User: A lone phenylalanine, the only aromatic residue at the site, sits near the C-terminus of this target, a response regulator receiver domain protein from Rhodospirillales. How does the starting minibinder meet it and the surface around it?

Target sequence: MDAISEALLRQVPFLRRYARALTGSPEAGDDLVGRALPVVLDDPDGYGLGGEGEARRGALYALLNRLQDDAGPRPQPVETSHPMEAALALLPEAERRLFLLVSLEELSFQEAAAVLGVAPDQAHALMADAQEALREALIASIMIVEDDAIIAFDLAETVRGMGHTVCGTAATMESALTTARDCRPTLALMDLRLAHGDSGITTAQRLRQSSELPIIFVTAFGDELTRRGLEHLGPVIRKPFTREQIERAITQAVFAPPREARIPALAAFARDPAGGAV

Starting binder: MPGLLWYFLEQLKKPSDKSQVDTIEDLIEDVIEILEENQDKKFSEYEERQIDHLIDFLIKLLERNKDKLGPKVDEFLKRLKKIKKKRKERKKQ

This is the structural model for those sequences.
Amino acid sequence: MDAISEALLRQVPFLRRYARALTGSPEAGDDLVGRALPVVLDDPDGYGLGGEGEARRGALYALLNRLQDDAGPRPQPVETSHPMEAALALLPEAERRLFLLVSLEELSFQEAAAVLGVAPDQAHALMADAQEALREALIASIMIVEDDAIIAFDLAETVRGMGHTVCGTAATMESALTTARDCRPTLALMDLRLAHGDSGITTAQRLRQSSELPIIFVTAFGDELTRRGLEHLGPVIRKPFTREQIERAITQAVFAPPREARIPALAAFARDPAGGAV
Amino acid sequence: MPGLLWYFLEQLKKPSDKSQVDTIEDLIEDVIEILEENQDKKFSEYEERQIDHLIDFLIKLLERNKDKLGPKVDEFLKRLKKIKKKRKERKKQ
Repeated sequence: MDAISEALLRQVPFLRRYARALTGSPEAGDDLVGRALPVVLDDPDGYGLGGEGEARRGALYALLNRLQDDAGPRPQPVETSHPMEAALALLPEAERRLFLLVSLEELSFQEAAAVLGVAPDQAHALMADAQEALREALIASIMIVEDDAIIAFDLAETVRGMGHTVCGTAATMESALTTARDCRPTLALMDLRLAHGDSGITTAQRLRQSSELPIIFVTAFGDELTRRGLEHLGPVIRKPFTREQIERAITQAVFAPPREARIPALAAFARDPAGGAV
Repeated sequence: MPGLLWYFLEQLKKPSDKSQVDTIEDLIEDVIEILEENQDKKFSEYEERQIDHLIDFLIKLLERNKDKLGPKVDEFLKRLKKIKKKRKERKKQ
């Protein structure tokens, strides 16, 4: 494949994440991205895919915004929607888009302003309004999964100082699974390494099998999840972190795109019509 | 059907050396065969739109990569355009 097609494919996870949040549903979001991909291939230079700048993703987000403007009404939130999804649905369009571009997609205010066609001062004002409207939805009931009791206490006090609650702590995978069932957290803060050789990654995978619990990994280092192709499990934040950094991570954890299950032989896709019901 | 486009895109991103062209051609042919074998099957409205997005994407991808993909590109384009035409006629009824 040519370099432009490869560059576009690398952007697809970001586009799906933004589109899900922009439209309010995974299905509507994927429909939007599906409509966008051929348009980009018809004019790759117009979307910054010629390899000449840092504006590639910004132009792609602007395309998604334009396609959304042409689409029908946003889906209504369902009762099982995360509080963040429900709160975003109530925001004015400019506030929602600005918040997502900065908090979810990590654009600078200048970049987000350019995507929306507003002045940077207006982008800061839009963010302030969005954050005020989302304040209650950003408060989490947190389970901390950390094997060092001093570190767990410090994390708990840190997030409590930011206005969150801590419903429990766990030092092992077994304890984390039990605590998640018992206290029903809205967010997990996960250390990558746990007691008795347990893996935070394995623990996160088990939690995701049983619920849609958003997970943030806390570490002193690195991008280990990205290197392993596991970024769908949740965002990573580094210690020490600010209130703004954890709020961004919460947003990213809520809207992490689902990992598509491997289709064992494409023949499974064409399952027998008579037996196609699951 | 709901995941076929995204599954296909994930397979295209996997780094692979030699025979990358052959692997991509085999994947595209498999997708085309699935689409051909299921033309008479009815799917939900969402699934039908995802199939259309997949077809449109494959056509554009093939047209853009004619020089870098193998000699089957013209065959694949003909088959995809035939599928697209039949789906368009079906939607009129």

Expert: All structures and outcomes here are computed predictions, and real binding may differ. That phenylalanine, target F269, lies against binder M1, L4 and I34. The binder's first helix also reaches target L9, V12 and R16, while its third runs along target D31 to D42 and meets the target's N-terminus.

User: What happens with binder substitutions L4->N and I24->F?

Expert: L4, in helix 1, rests on target F269, and I24, in helix 2, grazes target M1. The candidate ranks lower than the start, which remains the running best. N4 only brushes target E260, and F24 finds no lasting partner. Binder Y46 gains a hydrogen bond to target D30, but some packing against target I263 and L266 is lost, which may outweigh it.

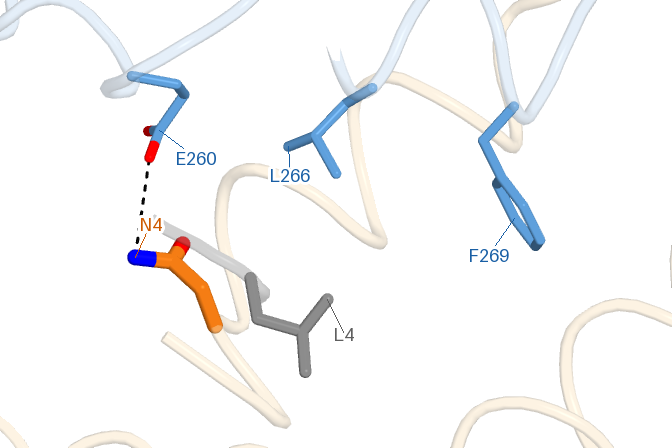
L4->N near target E260, L266 and F269, with the old side chain gray, the new one orange and target residues blue. These views use one predicted model apiece and draw its polar contacts as dashes; a bond that most other predictions lack is treated as absent in the text.

User: How about H53->W with N65->K?

Expert: Both sit in helix 3. H53 hydrogen-bonds to target D31 and lies against target G34 and R35, while N65 touches target M1 and hydrogen-bonds to target S5 and the target D2 backbone. Computed binding goes down sharply, and the pair is dropped. No reliable pose emerges. Tryptophan may be too bulky against the target helix, or lysine may fail to replace asparagine's hydrogen bonds.

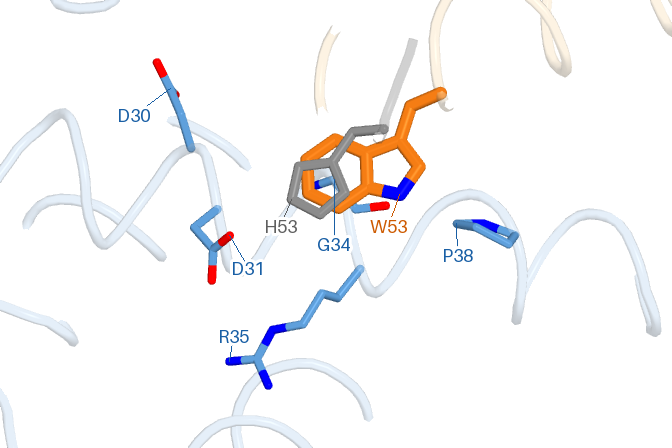
H53->W beside target D31, G34 and R35.

User: And L27->E with K60->Q?

Expert: L27, in helix 2, skims target L266. K60, in helix 3, lies along target P38 and L41 and forms a salt bridge with target D42. The modelled interaction gets much weaker, so the start stays. Binder E27 has no stable contact. Q60 keeps much of the packing and hydrogen-bonds to target D42 and the target P38 backbone, but lacks the charge. Losing the salt bridge, or putting an acid in place of leucine, could be responsible.

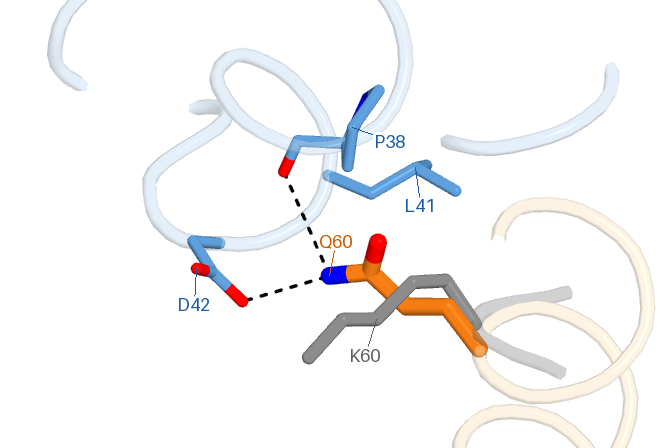
K60->Q with target P38, L41 and D42.

User: What do Y46->F and H53->N do?

Expert: In helix 3, Y46 touches target E27, and H53 has its hydrogen bonds to target D31. This candidate ranks higher and becomes the running best. The pose shifts, placing F46 against target D31 and N53 against target R35. Binder L5 gains target L37 and binder E10 forms a salt bridge with target R16, though binder L9 loosens from target L9 and V12. A smaller residue at 53 may let the helices settle differently, but neither substitution can be credited alone.

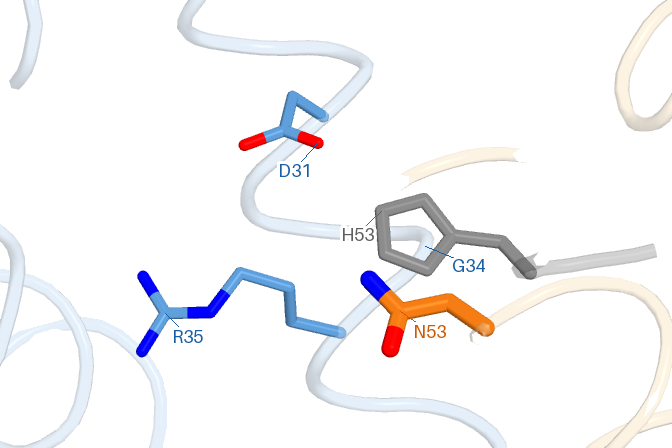
H53->N beside target D31, G34 and R35.

User: What about P2->N and R49->N?

Expert: P2, in the opening loop, has no consistent partner. R49, in helix 3, makes a salt bridge with target D31 but is also near the positive target R35. The pair is computed to be unfavorable and is not kept. N2 brushes target E27 and D31, and N49 holds no contact. The salt bridge may be worth more than relief from the repulsion.

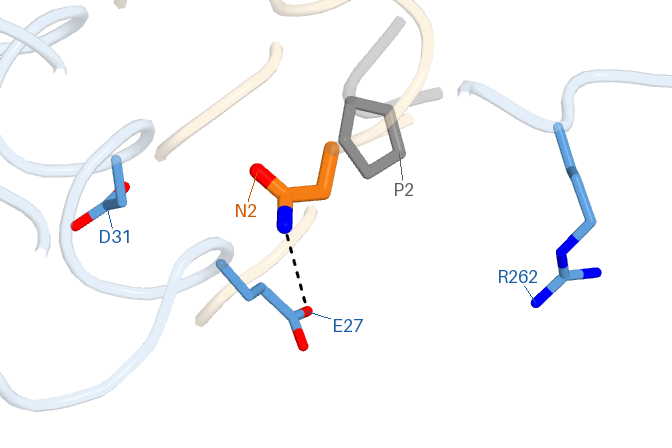
P2->N near target E27, D31 and R262.

User: How do L4->I and L9->N fare?

Expert: These helix 1 leucines now make only light contact, L4 with target L266 and binder L9 with target L9, V12 and L37. The candidate is expected to be a far weaker binder and is discarded. Its placement is uncertain. Polar asparagine may suit that nonpolar patch poorly, and both new residues favor a helix less than leucine does.

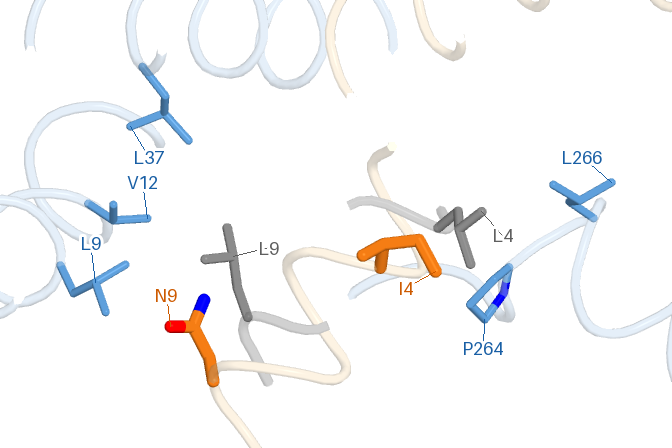
L9->N and L4->I laid onto the earlier pose, with target L9, V12, L37, P264 and L266.

User: What comes of W6->Y and D17->E?

Expert: W6, in helix 1, lies across target V12, R16, D30 and V33, while the loop residue D17 has no regular contact. Computed binding goes up, making this the running best. In a shifted pose, Y6 meets target A261 and P264, and E17 stays free. Binder L9 now reaches target R16 and D30, and binder L12 gains target V12, although some packing elsewhere is lost. Removing the large indole plausibly lets helix 1 reseat, but a contribution from E17 cannot be excluded.

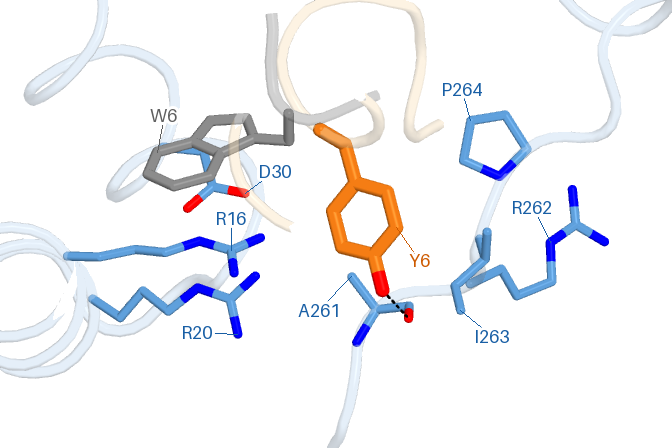
W6->Y among target R16, D30, A261 and P264.

User: And F57->V with L61->I?

Expert: F57, in helix 3, fills a nonpolar patch formed by target L8, L9, L37, P38 and L41. One turn along, L61 touches target L41. The modelled interaction gets weaker, and neither substitution is retained. The pose moves, with V57 reaching only target L37 and P38, I61 meeting target L9, and binder N53 leaving target R35. Valine probably covers too little of the patch.

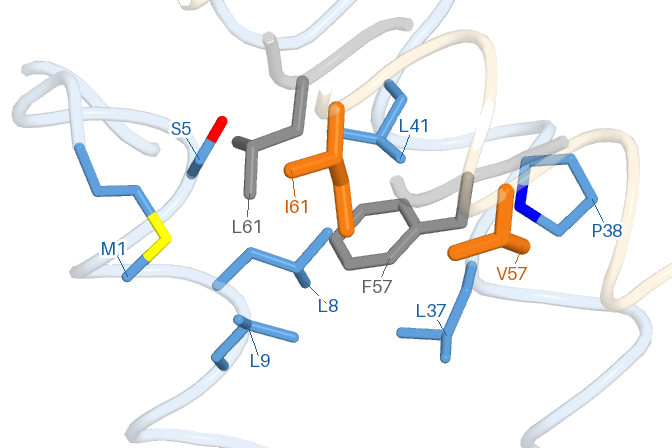
F57->V and L61->I with target L8, L9, L37, P38 and L41.

User: What follows from L5->K and V21->F?

Expert: L5, in helix 1, sits against target G34, and V21, in helix 2, just reaches target M1. This candidate ranks far lower, leaving the running best in place. K5 still meets target G34, but F21 has no settled partner. Binder K14 comes near the like-charged target R17, and binder N53 loses target R35. Added positive charge may be unwelcome, though binder D30 gains a salt bridge with target R271, and the contacts do not explain so large a fall.

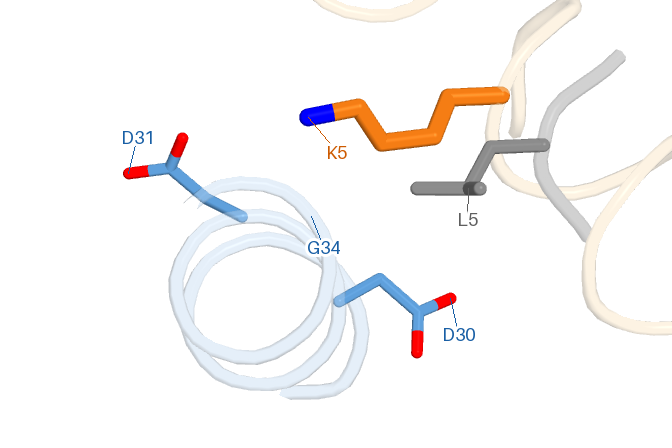
L5->K near target D30, D31 and G34.

User: How about P2->K and Y6->P?

Expert: P2 now skims target E27, R262 and P264, and Y6 rests on target A261 and P264. Computed binding is essentially unchanged, so the running best keeps P2 and Y6. K2 makes no lasting contact, and P6 grazes target R16 and D30. Tyrosine's packing therefore seems dispensable, which fits the idea that shedding tryptophan matters more than gaining tyrosine.

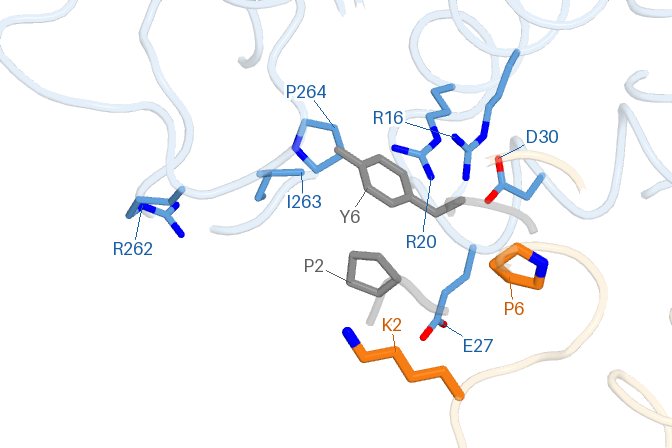
Y6->P and P2->K with target R16, E27, D30, R262 and P264.

User: What do L9->A and K42->D do?

Expert: Binder L9 leans on target R16 and D30, while K42, in the loop before helix 3, has no steady partner. The pair is computed to be strongly unfavorable and is dropped. No dependable pose is predicted. Alanine may be too short to supply leucine's nonpolar surface, which asparagine also lacks, though the charge reversal at 42 could contribute.

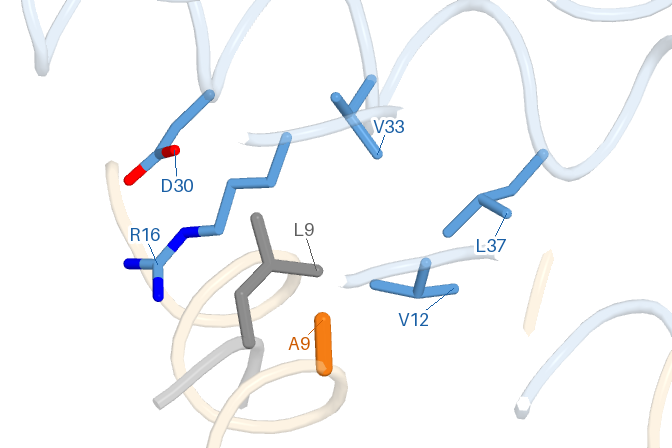
L9->A laid onto the earlier pose, with target V12, R16, D30, V33 and L37.

User: And L4->Y with I34->P?

Expert: L4 has no persistent target contact by now, whereas I34, in helix 2, nestles against target L266 and F269. Computed binding goes down steeply, and the running best stands. The binder cannot be placed with confidence. Proline lacks the backbone hydrogen a helix needs, so it may distort helix 2, though the effect of Y4 is not separated.

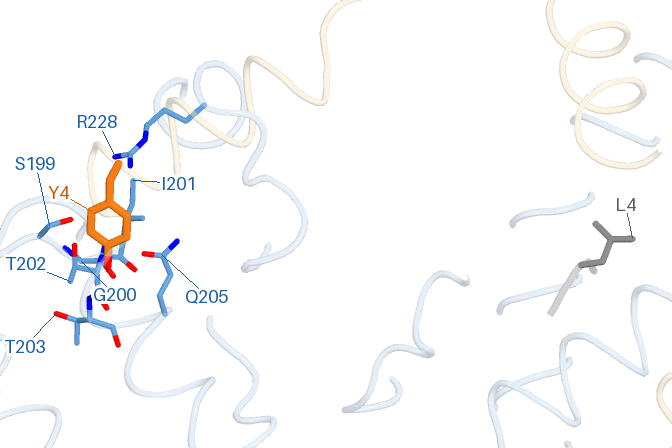
L4->Y laid onto the earlier pose, with target S199, I201, T202, Q205 and R228.

User: What happens with L35->A and F57->Y?

Expert: L35, in helix 2, does not steadily touch the target, and F57 occupies the target's leucine-rich patch. The candidate is expected to be a much weaker binder and is set aside. There is no trustworthy pose to inspect. Tyrosine may bury an unpaired hydroxyl among the leucines, or alanine may loosen the binder's own fold.

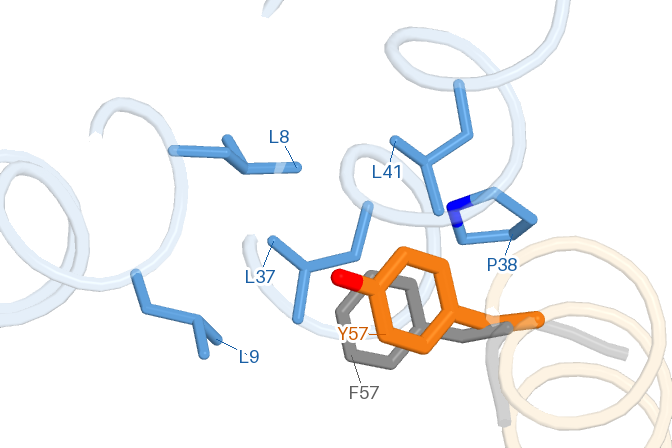
F57->Y laid onto the earlier pose, with target L8, L9, L37, P38 and L41.

User: How do K42->V and L61->H turn out?

Expert: The loop residue K42 has no fixed target partner, and L61, in helix 3, lies against target L41. The modelled interaction gets far weaker, and the running best is unchanged. The binder adopts a different pose in which neither V42 nor H61 keeps hold of the target. Histidine may be too polar for the edge of the leucine-rich patch, although losing K42 could also matter.

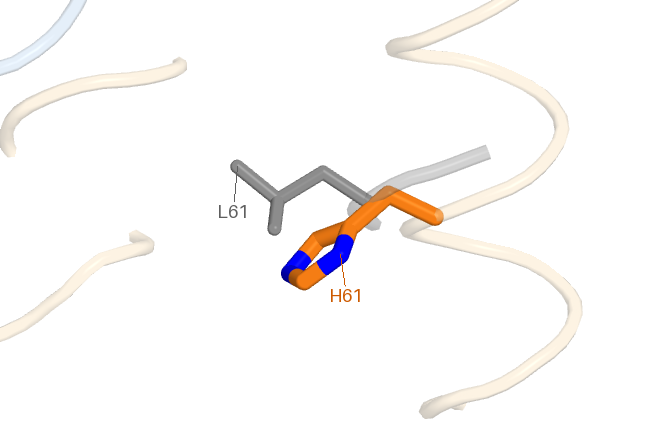
L61->H with the old binder laid onto the new pose, where no target residue is near enough to be drawn.

User: What if F57->Y comes with V21->I?

Expert: V21 brushes target M1, and F57 sits among target L8, L9, L37, P38 and L41. This candidate ranks far lower and is not kept. Its pose is unresolved. Tyrosine is not tested alone, but a similar fall with different companions points toward the hydroxyl, without ruling out a cost from replacing V21.

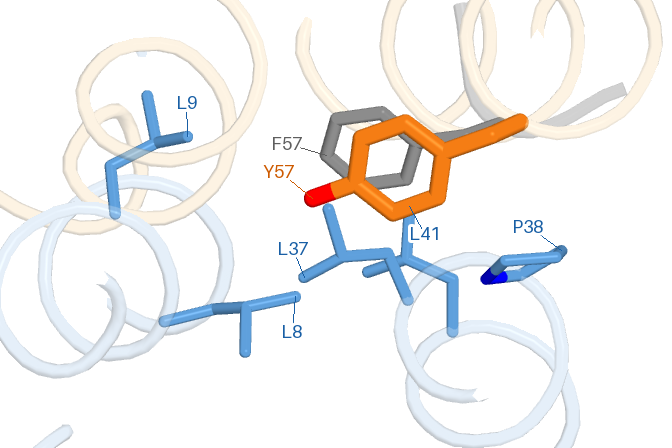
F57->Y overlaid on the earlier pose, among target L8, L9, L37, P38 and L41.

User: What about F43->L and N53->F?

Expert: F43, in the loop before helix 3, makes no lasting contact, while N53 rests on target R35. Computed binding goes down markedly, and both substitutions are dropped. L43 grazes target A265, and F53 spreads over target D31, G34 and R35 in a shifted pose. Binder Y6 trades target A261 for target V12, R16 and D30, while binder L5 loses target G34 and binder L9 loses target R16. As with tryptophan, a large ring at 53 may disturb the fit elsewhere.

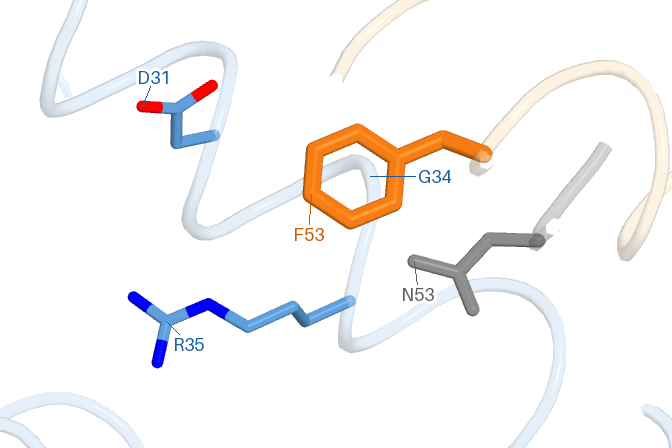
N53->F beside target D31, G34 and R35.

User: Which design comes out best overall?

Expert: The one carrying W6->Y, D17->E, Y46->F and H53->N. It ranks far higher than the start, and its interface is predicted with confidence.

Final binder: MPGLLYYFLEQLKKPSEKSQVDTIEDLIEDVIEILEENQDKKFSEFEERQIDNLIDFLIKLLERNKDKLGPKVDEFLKRLKKIKKKRKERKKQ

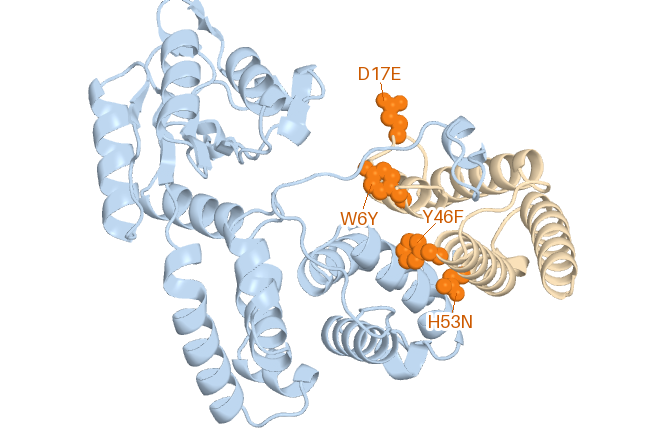
The whole final complex, with the target pale blue, the binder pale orange and the side chains that differ from the start as orange spheres.

User: So what does this target want from a binder?

Expert: The predictions favor a nonpolar center, with binder F57 on the target's leucine-rich patch and binder L61 beside it. They also favor leucines at binder 5, 9 and 12, and binder I34 against target L266 and F269. Around these sit matched charges, binder K60 with target D42, binder R64 with target D2 and binder E10 with target R16, along with the hydrogen bonds of binder N65. A compact polar residue seems to suit binder position 53, and something smaller than tryptophan position 6.

Because the substitutions come in pairs, single positions are judged by inference. On that basis, the predictions argue against large rings at 53, a hydroxyl or a short side chain at 57, polar residues at 5, 9 or 61, alanine at 9, proline at 34, and losing the positive charge at 49 or 60.